The target is a low molecular weight phosphatase family protein.

Target sequence: MFELLTVCTGNICRSPLAELLLRERLKPLPANVSSAGTRGLRDATMTPEAVQIAVASGVASAEAQAHRSRSLTEAQLLSPDLILTMTRDHRREVVELAPSRTRVTFTIREFARIAAQVPDDEVRRVTGEAGPDAAARVRAIAGLVGSYRGLAATPVVPEDEDVIDPYGRSMRTYELAAAQLIPAVDAVVRTLRLGLADPR

Starting minibinder sequence: MSRRDKRRLKKLLKKLMQFFSDKGNLEGWHLGYDIERHVDKGGAEDIDEILKLLERLKGKVDEEDKERVKEVFKKLRREIKKVRRRR

Predicted complex (target, then binder):
């Protein structure tokens, strides 16, 4: 079992979409995926537009509609093996709330960009050294990706580390947010599958 | 509006948005979100709109809670007016 946390503002658009996609696309790996909002509403459902995108992306309608929003707390930050925020502002807020969690906290697009530059053999090496425990392997991957922050090519613009905020906007803006988010989700999934692959 | 101004305003606004969320006051939360978007833009027109929306947001606070949030509203209004004076 390993734990992922996704973070956005209200926990009704971006972070629950990321949560649902990660949970679906990491199967059958033993992932425990959750989400929260830095200004999270209490017990709200996903926006209809975010549900539409989740369903179009292969998530069961019932699962998308079951989401209930929550506010991010320091306690929620203590256990995840990897914390993936939707924006740089969210990353800053997470680190300010729980400075000890910096090494496992990335924007999801930052993670994707850096992971693409990490050799597959390095991922296999650090996870092999971490042993058979899935959580330990995920934390080793986070450490490896973090060690490449200073070495990896920087984005053309800083905003390329963010997923656009679609809340209160058109379906077109939601589609743009999905176009930014989904490739980043896929990069996370690829990297975790690589590091959690057992010769057995 | 400078990056430092935006960060300061958003910190105060975060306190108000958390208060409205904790009370289940969706109208207050939505108005807070709208104000934050204007802060992010930071133009002259946005500053005037922020002041208008802030007064509407104040009106969403239940009578019993007004004293609890009074200082946060006071600080936020003061900071916004300082930004407006500098243009």
């Amino acid at each position: 079992m390993f734990e992922l946390l996704t973070v956005c503002t209200g926990n009704i658009c971006r972070s629950p979409l990321a949560e649902l996609l990660l949970r679906e696309r990491l199967k059958p790996l033993p992932a425990n995926v959750s989400s929260a909002g830095t200004r999270g509403l209490r017990d709200a459902t996903m926006t209809p537009e975010a549900v539409q995108i989740a369903v179009a992306s292969g998530v069961a309608s019932a699962e998308a509609q079951a989401h209930r929003s929550r506010s991010l707390t320091e306690a929620q930050l203590l256990s995840p093996d990897l914390i993936l925020t939707m924006t740089r502002d969210h990353r800053r807020e997470v680190v300010e709330l729980a400075p000890s969690r910096t090494r496992v906290t990335f924007t999801i697009r930052e993670f994707a960009r850096i992971a693409a530059q990490v050799p597959d053999d390095e991922v296999r090496r650090v996870t092999g050294e971490a042993g058979p425990d899935a959580a330990a392997r995920v934390r080793a991957i986070a450490g490896l990706v973090g060690s490449y922050r200073g070495l990896a090519a920087t984005p053309v613009v800083p905003e390329d580390e963010d997923v656009i905020d679609p809340y209160g906007r058109s379906m077109r803006t939601y589609e743009l947010a999905a176009a930014q988010l989904i490739p980043a989700v896929d990069a996370v999934v690829r990297t975790l599958r690589l590091g959690l692959a057992d010769p057995r | 509006m400078s990056r430092r101004d935006k960060r300061r305003l958003k910190k105060l606004l975060k306190k108000l948005m958390q208060f409205f969320s904790d009370k289940g006051n969706l109208e207050g939360w939505h108005l807070g979100y709208d104000i934050e978007r204007h802060v992010d833009k930071g133009g002259a027109e946005d500053i005037d709109e922020i002041l208008k929306l802030l007064e509407r947001l104040k009106g969403k606070v239940d009578e019993e809670d007004k004293e609890r949030v009074k200082e946060v509203f006071k600080k936020l209004r003061r900071e916004i007016k300082k930004v407006r004076r500098r243009r």

All structures and binding effects described here are computed predictions, not laboratory measurements.

Does the binder bind the target better with H30->N?

Prediction: Yes, better. In the binder's second helix, H30 hydrogen-bonds to the target's Y167 and rests against it, and N30 does the same. The smaller amide may fit beside the tyrosine more comfortably than a ring, but the contacts alone do not explain the gain. This variant becomes the working design, on which the next swap is made.

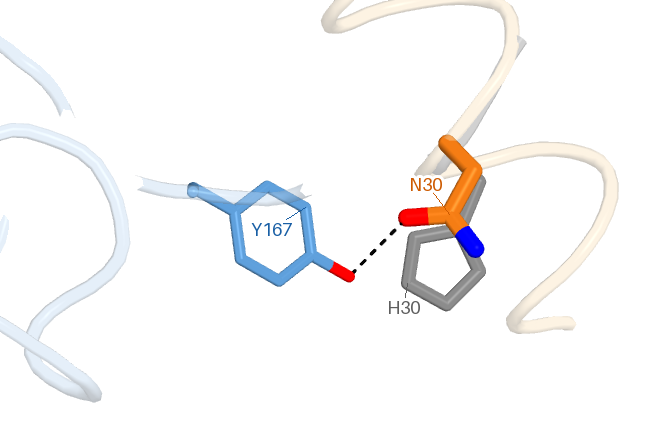
H30->N beside target Y167, with the old side chain in gray, the new one in orange and the target residue in blue. Dashes in these pictures mark polar contacts in a single prediction; the discussion ignores those that don't recur across predictions.

What is your estimate: does Y33->Q improve, impair or maintain binding?

Prediction: Likely impairs, severely. Binder Y33, in the second helix, lies against the target's T9, D165 and Y167 and hydrogen-bonds to D165. With glutamine there, the binder cannot be reliably placed on the target. Glutamine can form hydrogen bonds too, so the missing ingredient is probably the reach and broad surface of tyrosine. The working design keeps Y33.

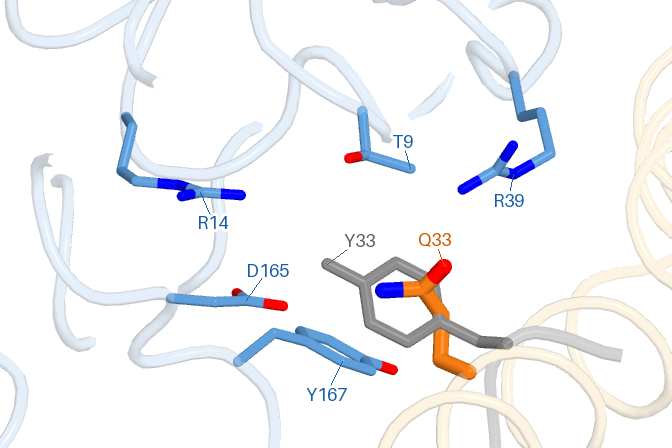
Y33->Q with target T9, R14, R39, D165 and Y167.

Can you tell how binding shifts, if at all, with R7->Q?

Prediction: It stays about level. In the binder's first helix, R7 forms a salt bridge with target E96 but also sits near the positive target R92. Q7 gives up both the attraction and the repulsion, and hydrogen-bonds to E96 instead. These changes may roughly cancel, and the swap is not carried forward.

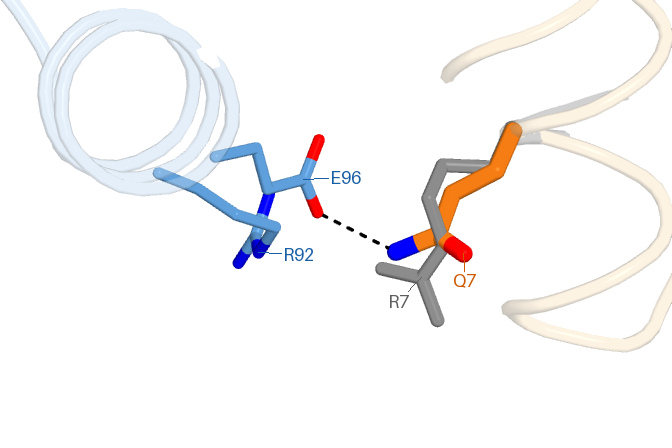
R7->Q with target R92 and E96.

Is binding better with E36->D?

Prediction: Yes, better. Binder E36, in the second helix, leans on target R39 and forms a salt bridge with it, while lying close to the negative target E93. The shorter D36 keeps the bridge, sheds the packing and is no longer near E93.

The first helix adjusts too. Binder R7 settles against target E96 and away from R92, while binder K10 trades its salt bridge with target D89 for one with E93, coming nearer the positive R39. A better overall arrangement of charges plausibly explains the gain. D36 joins the working design.

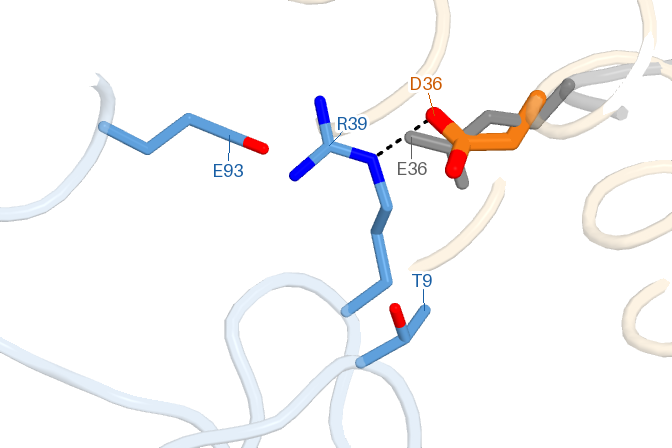
E36->D with target T9, R39 and E93.

Would you expect R3->K to improve, impair or maintain binding?

Prediction: Likely impairs. Near the start of the first helix, binder R3 lies against target R92 despite their shared charge. K3 finds no lasting partner, and binder S21 also loses its packing against target L41. The flat ends of arginines can stack on each other, which may be what lysine fails to reproduce. R3 stays.

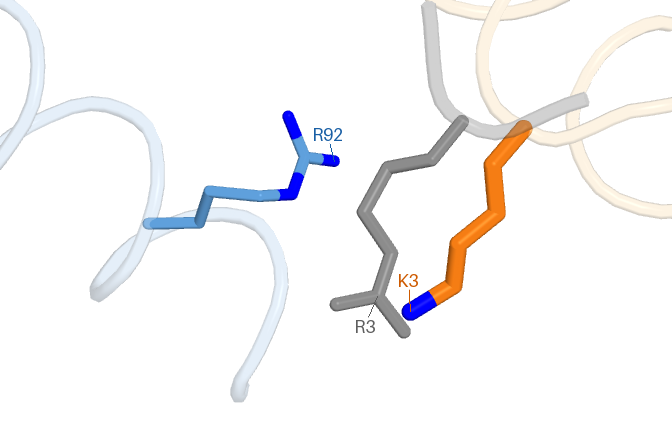
R3->K with target R92.

How does binding shift, if at all, with the R37->H/D40->R variant?

Prediction: It shifts far downward. Both positions lie in the binder's second helix. R37 forms a salt bridge with target D165 and a hydrogen bond to the backbone of target Y167, although it is close to the positive target R169. H37, shorter and mostly uncharged, makes no consistent contact. At position 40, an aspartate near the like-charged target D89 becomes an arginine that rests against it.

Elsewhere, binder K10 moves away from target R39 and loses its bridge to E93, and binder W29 loses touch with target I12. Losing R37's bonds is a plausible cause, but this variant cannot separate the swaps. Neither is kept.

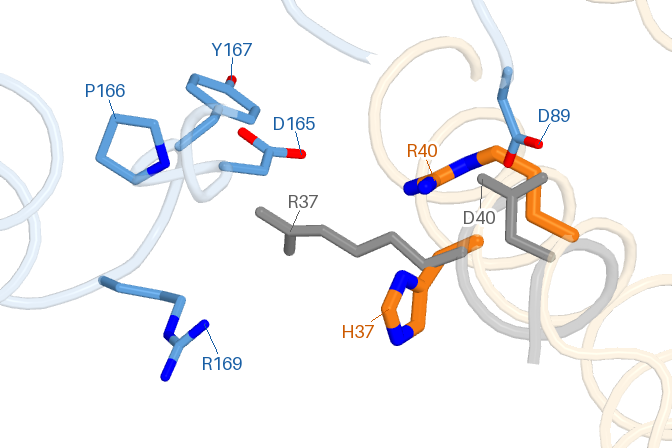
R37->H/D40->R with target D89, D165, P166, Y167 and R169.

Does the binder hold the target better with R37->E?

Prediction: No, far worse. A negative side chain might seem a good neighbor for target R169. Yet binder E37 loses arginine's salt bridge and backbone hydrogen bond, and puts its charge beside the negative target D165. Satisfying D165 appears to matter more than avoiding R169, and the working design retains R37.

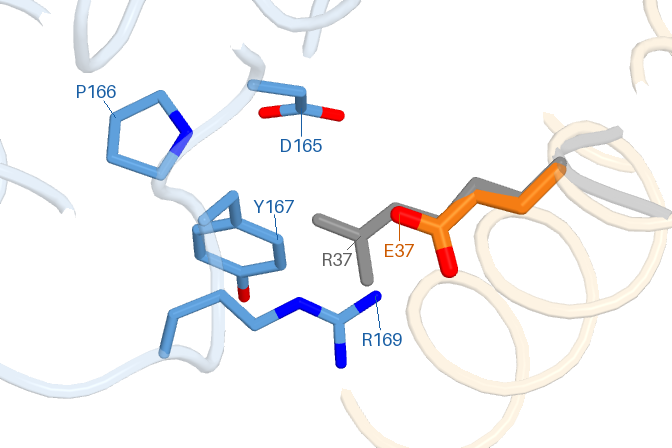
R37->E with target D165, P166, Y167 and R169.

What do you estimate for L26->F: improved, impaired or maintained binding?

Prediction: Likely impaired. Binder L26, early in the second helix, makes a hydrophobic contact with target L41. F26 also meets L41, but binder N30, a helical turn away, stops packing against target Y167. The bulkier ring may disturb the neighboring fit without finding a new partner of its own. L26 remains.

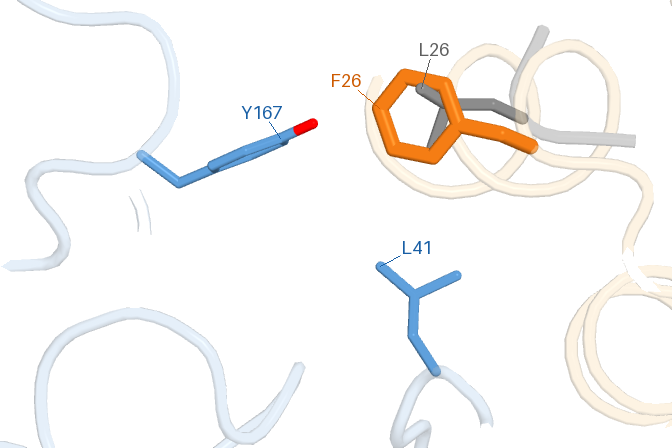
L26->F with target L41 and Y167.

Can you say which way binding moves, if at all, with Q18->M/D40->N?

Prediction: It moves upward. In the binder's first helix, Q18 hydrogen-bonds to target S71, whereas M18 lies against target R39. In the second helix, N40 rests against target D89, where D40 brings like charges together. Binder W29 loses its contact with target I12.

Methionine suits the hydrocarbon stretch of an arginine, and a neutral amide should be an easier neighbor for an aspartate. Either swap or both could account for the gain, and both enter the working design.

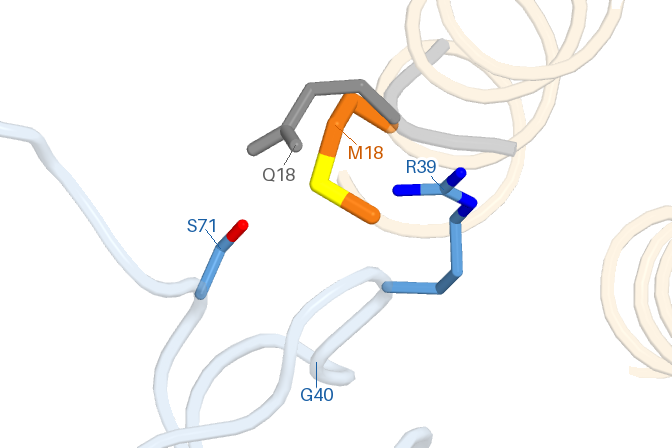
The Q18->M swap with target R39, G40 and S71.

Does N30->K make the binder bind better?

Prediction: No, worse. Binder N30 both hydrogen-bonds to target Y167 and nestles against it, while K30 only grazes it. Histidine and asparagine each manage both interactions, which suggests that a long, flexible lysine carries its polar tip away from where it is useful. N30 stays.

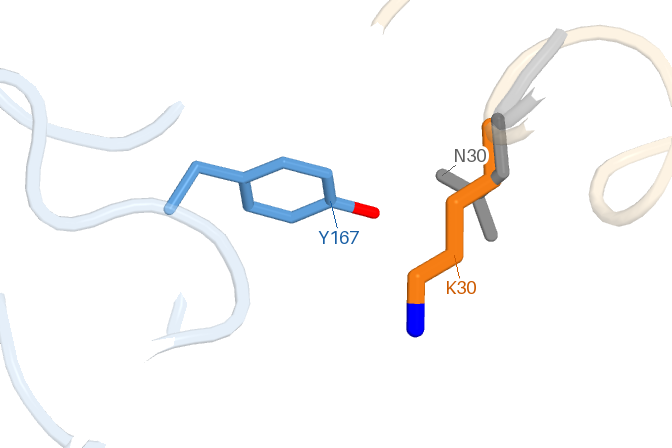
N30->K with target Y167.

Would you judge that R7->K/R37->E improves, impairs or maintains binding?

Prediction: Likely impairs, by a wide margin. In the working design, binder R7 rests on target E96, and binder R37 bonds to target D165 and the Y167 backbone. The variant has no trustworthy bound arrangement, so its new contacts cannot be read. R37->E alone does great harm in the earlier working design and could suffice here, leaving the effect of R7->K unknown. Both swaps are dropped.

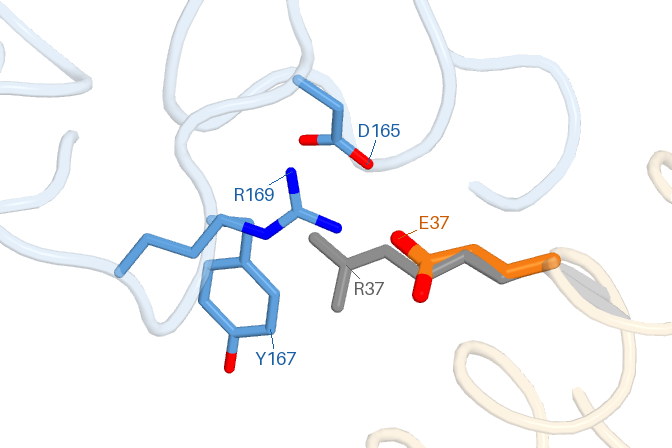
The R37->E swap, laid onto the earlier design's pose, with target D165, Y167 and R169.

Is the target bound better with W29->L?

Prediction: No, far worse. From the second helix, binder W29 spreads across target G10, L41 and Y167 and hydrogen-bonds to the backbone of target R39. With leucine, no convincing placement of the binder emerges. Leucine is hydrophobic too, but its side chain is smaller and cannot donate a hydrogen bond, and either shortfall could matter. W29 is retained.

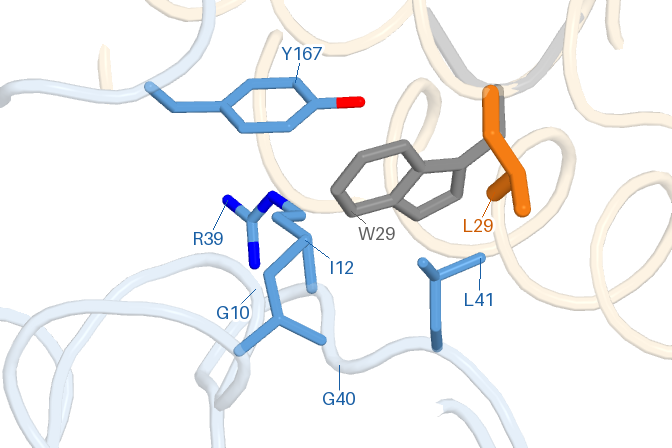
W29->L, laid onto the earlier design's pose, with target G10, I12, R39, G40, L41 and Y167.

By your estimate, does D22->W improve, impair or maintain binding?

Prediction: Likely impairs. Binder D22, late in the first helix, forms a salt bridge with target R42. W22 lies against that arginine instead, and binder K14 loses its hydrogen bond to the backbone of target L72. Aromatic rings can pair well with arginine, but here the packing apparently does not repay what is lost. The swap is set aside.

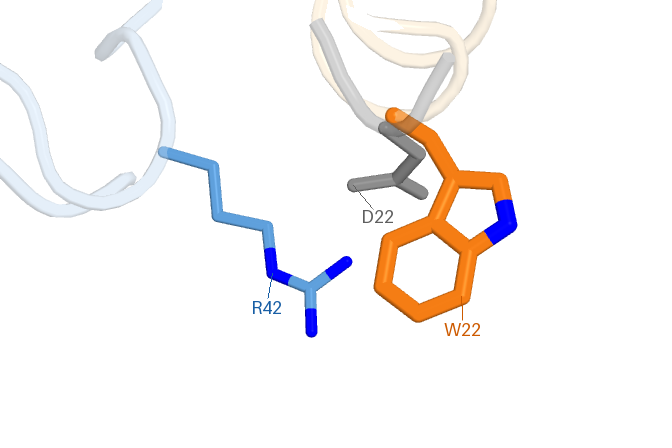
D22->W with target R42.

What shift in binding, if any, comes with D22->I?

Prediction: A downward one. Binder I22 gives up the salt bridge to target R42 and makes no stable contact in its place. With both an aromatic and a branched hydrophobic side chain falling short, the negative charge looks like the useful feature. The working design keeps D22.

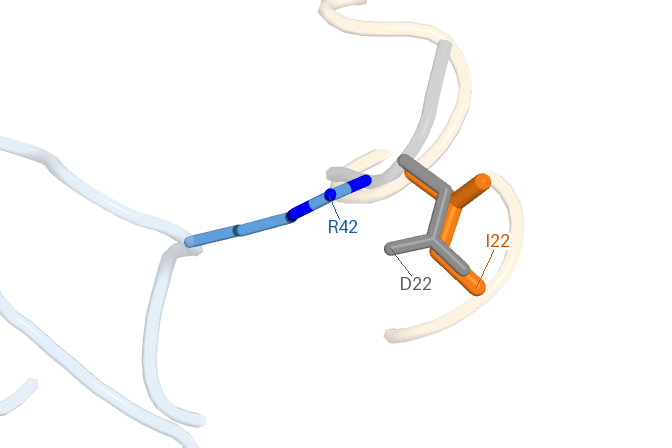
D22->I with target R42.

Does the binder bind better with R37->K?

Prediction: No, far worse. Binder K37 keeps the positive charge but only brushes target D165, without arginine's salt bridge or its hydrogen bond to the Y167 backbone. Farther off, binder R3 leaves target R92, and binder R7 exchanges packing against target E96 for a salt bridge. Charge alone seems insufficient at position 37. Arginine's reach and its forked array of hydrogen-bond donors probably matter, a reading that also fits the histidine and glutamate variants. R37 stays.

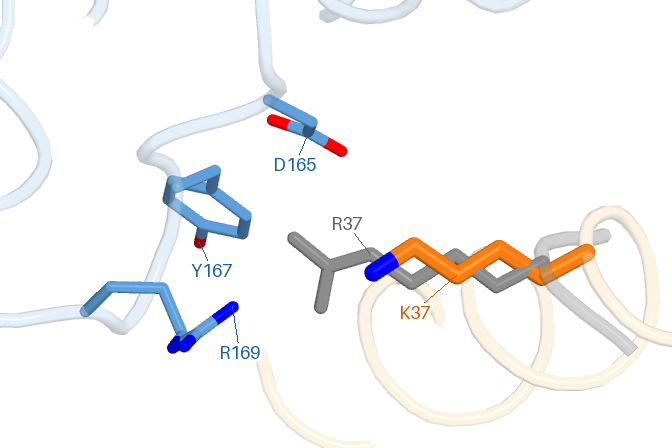
R37->K with target D165, Y167 and R169.

Do you expect R7->K/M17->I to improve, impair or maintain binding?

Prediction: Likely impairs, greatly. In the binder's first helix, R7 lies against target E96 and M17 against target R39. The variant yields no dependable complex from which to read contacts. Isoleucine, branched near the backbone, may be unable to follow R39 as flexible methionine does. However, neither swap is tested alone, so the loss cannot be assigned to one of them. Neither is kept.

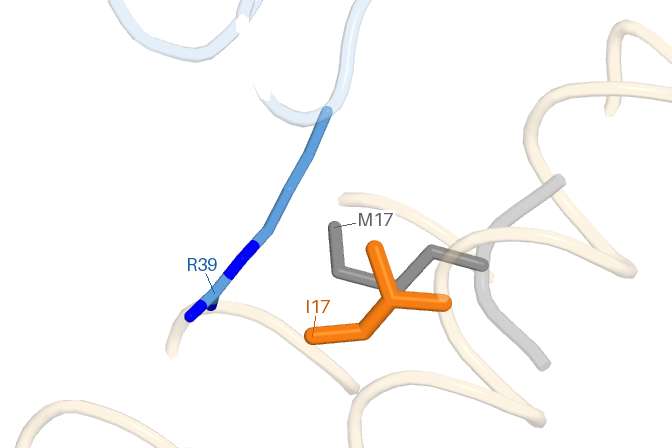
The M17->I swap with target R39.

The best design overall is the working design carrying Q18->M/H30->N/E36->D/D40->N. It is predicted to bind far better than the starting binder, and its interface is modelled with confidence.

Final sequence: MSRRDKRRLKKLLKKLMMFFSDKGNLEGWNLGYDIDRHVNKGGAEDIDEILKLLERLKGKVDEEDKERVKEVFKKLRREIKKVRRRR

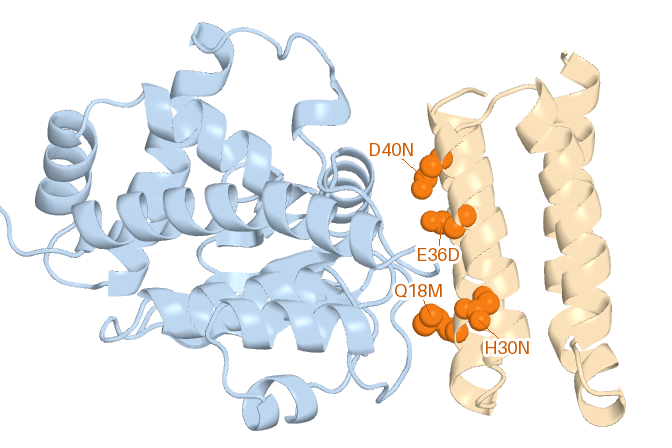
The whole final complex, with the target in pale blue, the binder in pale orange and the side chains that differ from the start as orange spheres.

What, then, does this target want from a binder? The predictions favor a second helix that combines packing with well-placed polar bonds. That means tryptophan at 29 across target G10, L41 and Y167, tyrosine at 33 against target T9, D165 and Y167, and arginine at 37 reaching target D165 and the Y167 backbone. Around these they favor compact side chains: leucine at 26 for target L41, asparagine at 30 for target Y167 and aspartate at 36 for target R39.

In the first helix, the predictions favor arginine at 3 against target R92 and aspartate at 22 for target R42, while position 7 tolerates glutamine in the one setting tried. Methionines at 17 and 18 against target R39 also belong to the favored design, as does a neutral asparagine at 40 in the second helix, beside target D89, though the evidence for these comes only from paired swaps.

The predictions argue against shrinking the aromatic residues at 29 and 33, enlarging 26 to phenylalanine, putting lysine at 30 or trading the charge at 22 for a hydrophobic side chain. They also warn against an acid at 37, and against treating lysine as a stand-in for arginine at 3 or 37, where shape appears to count as well as charge.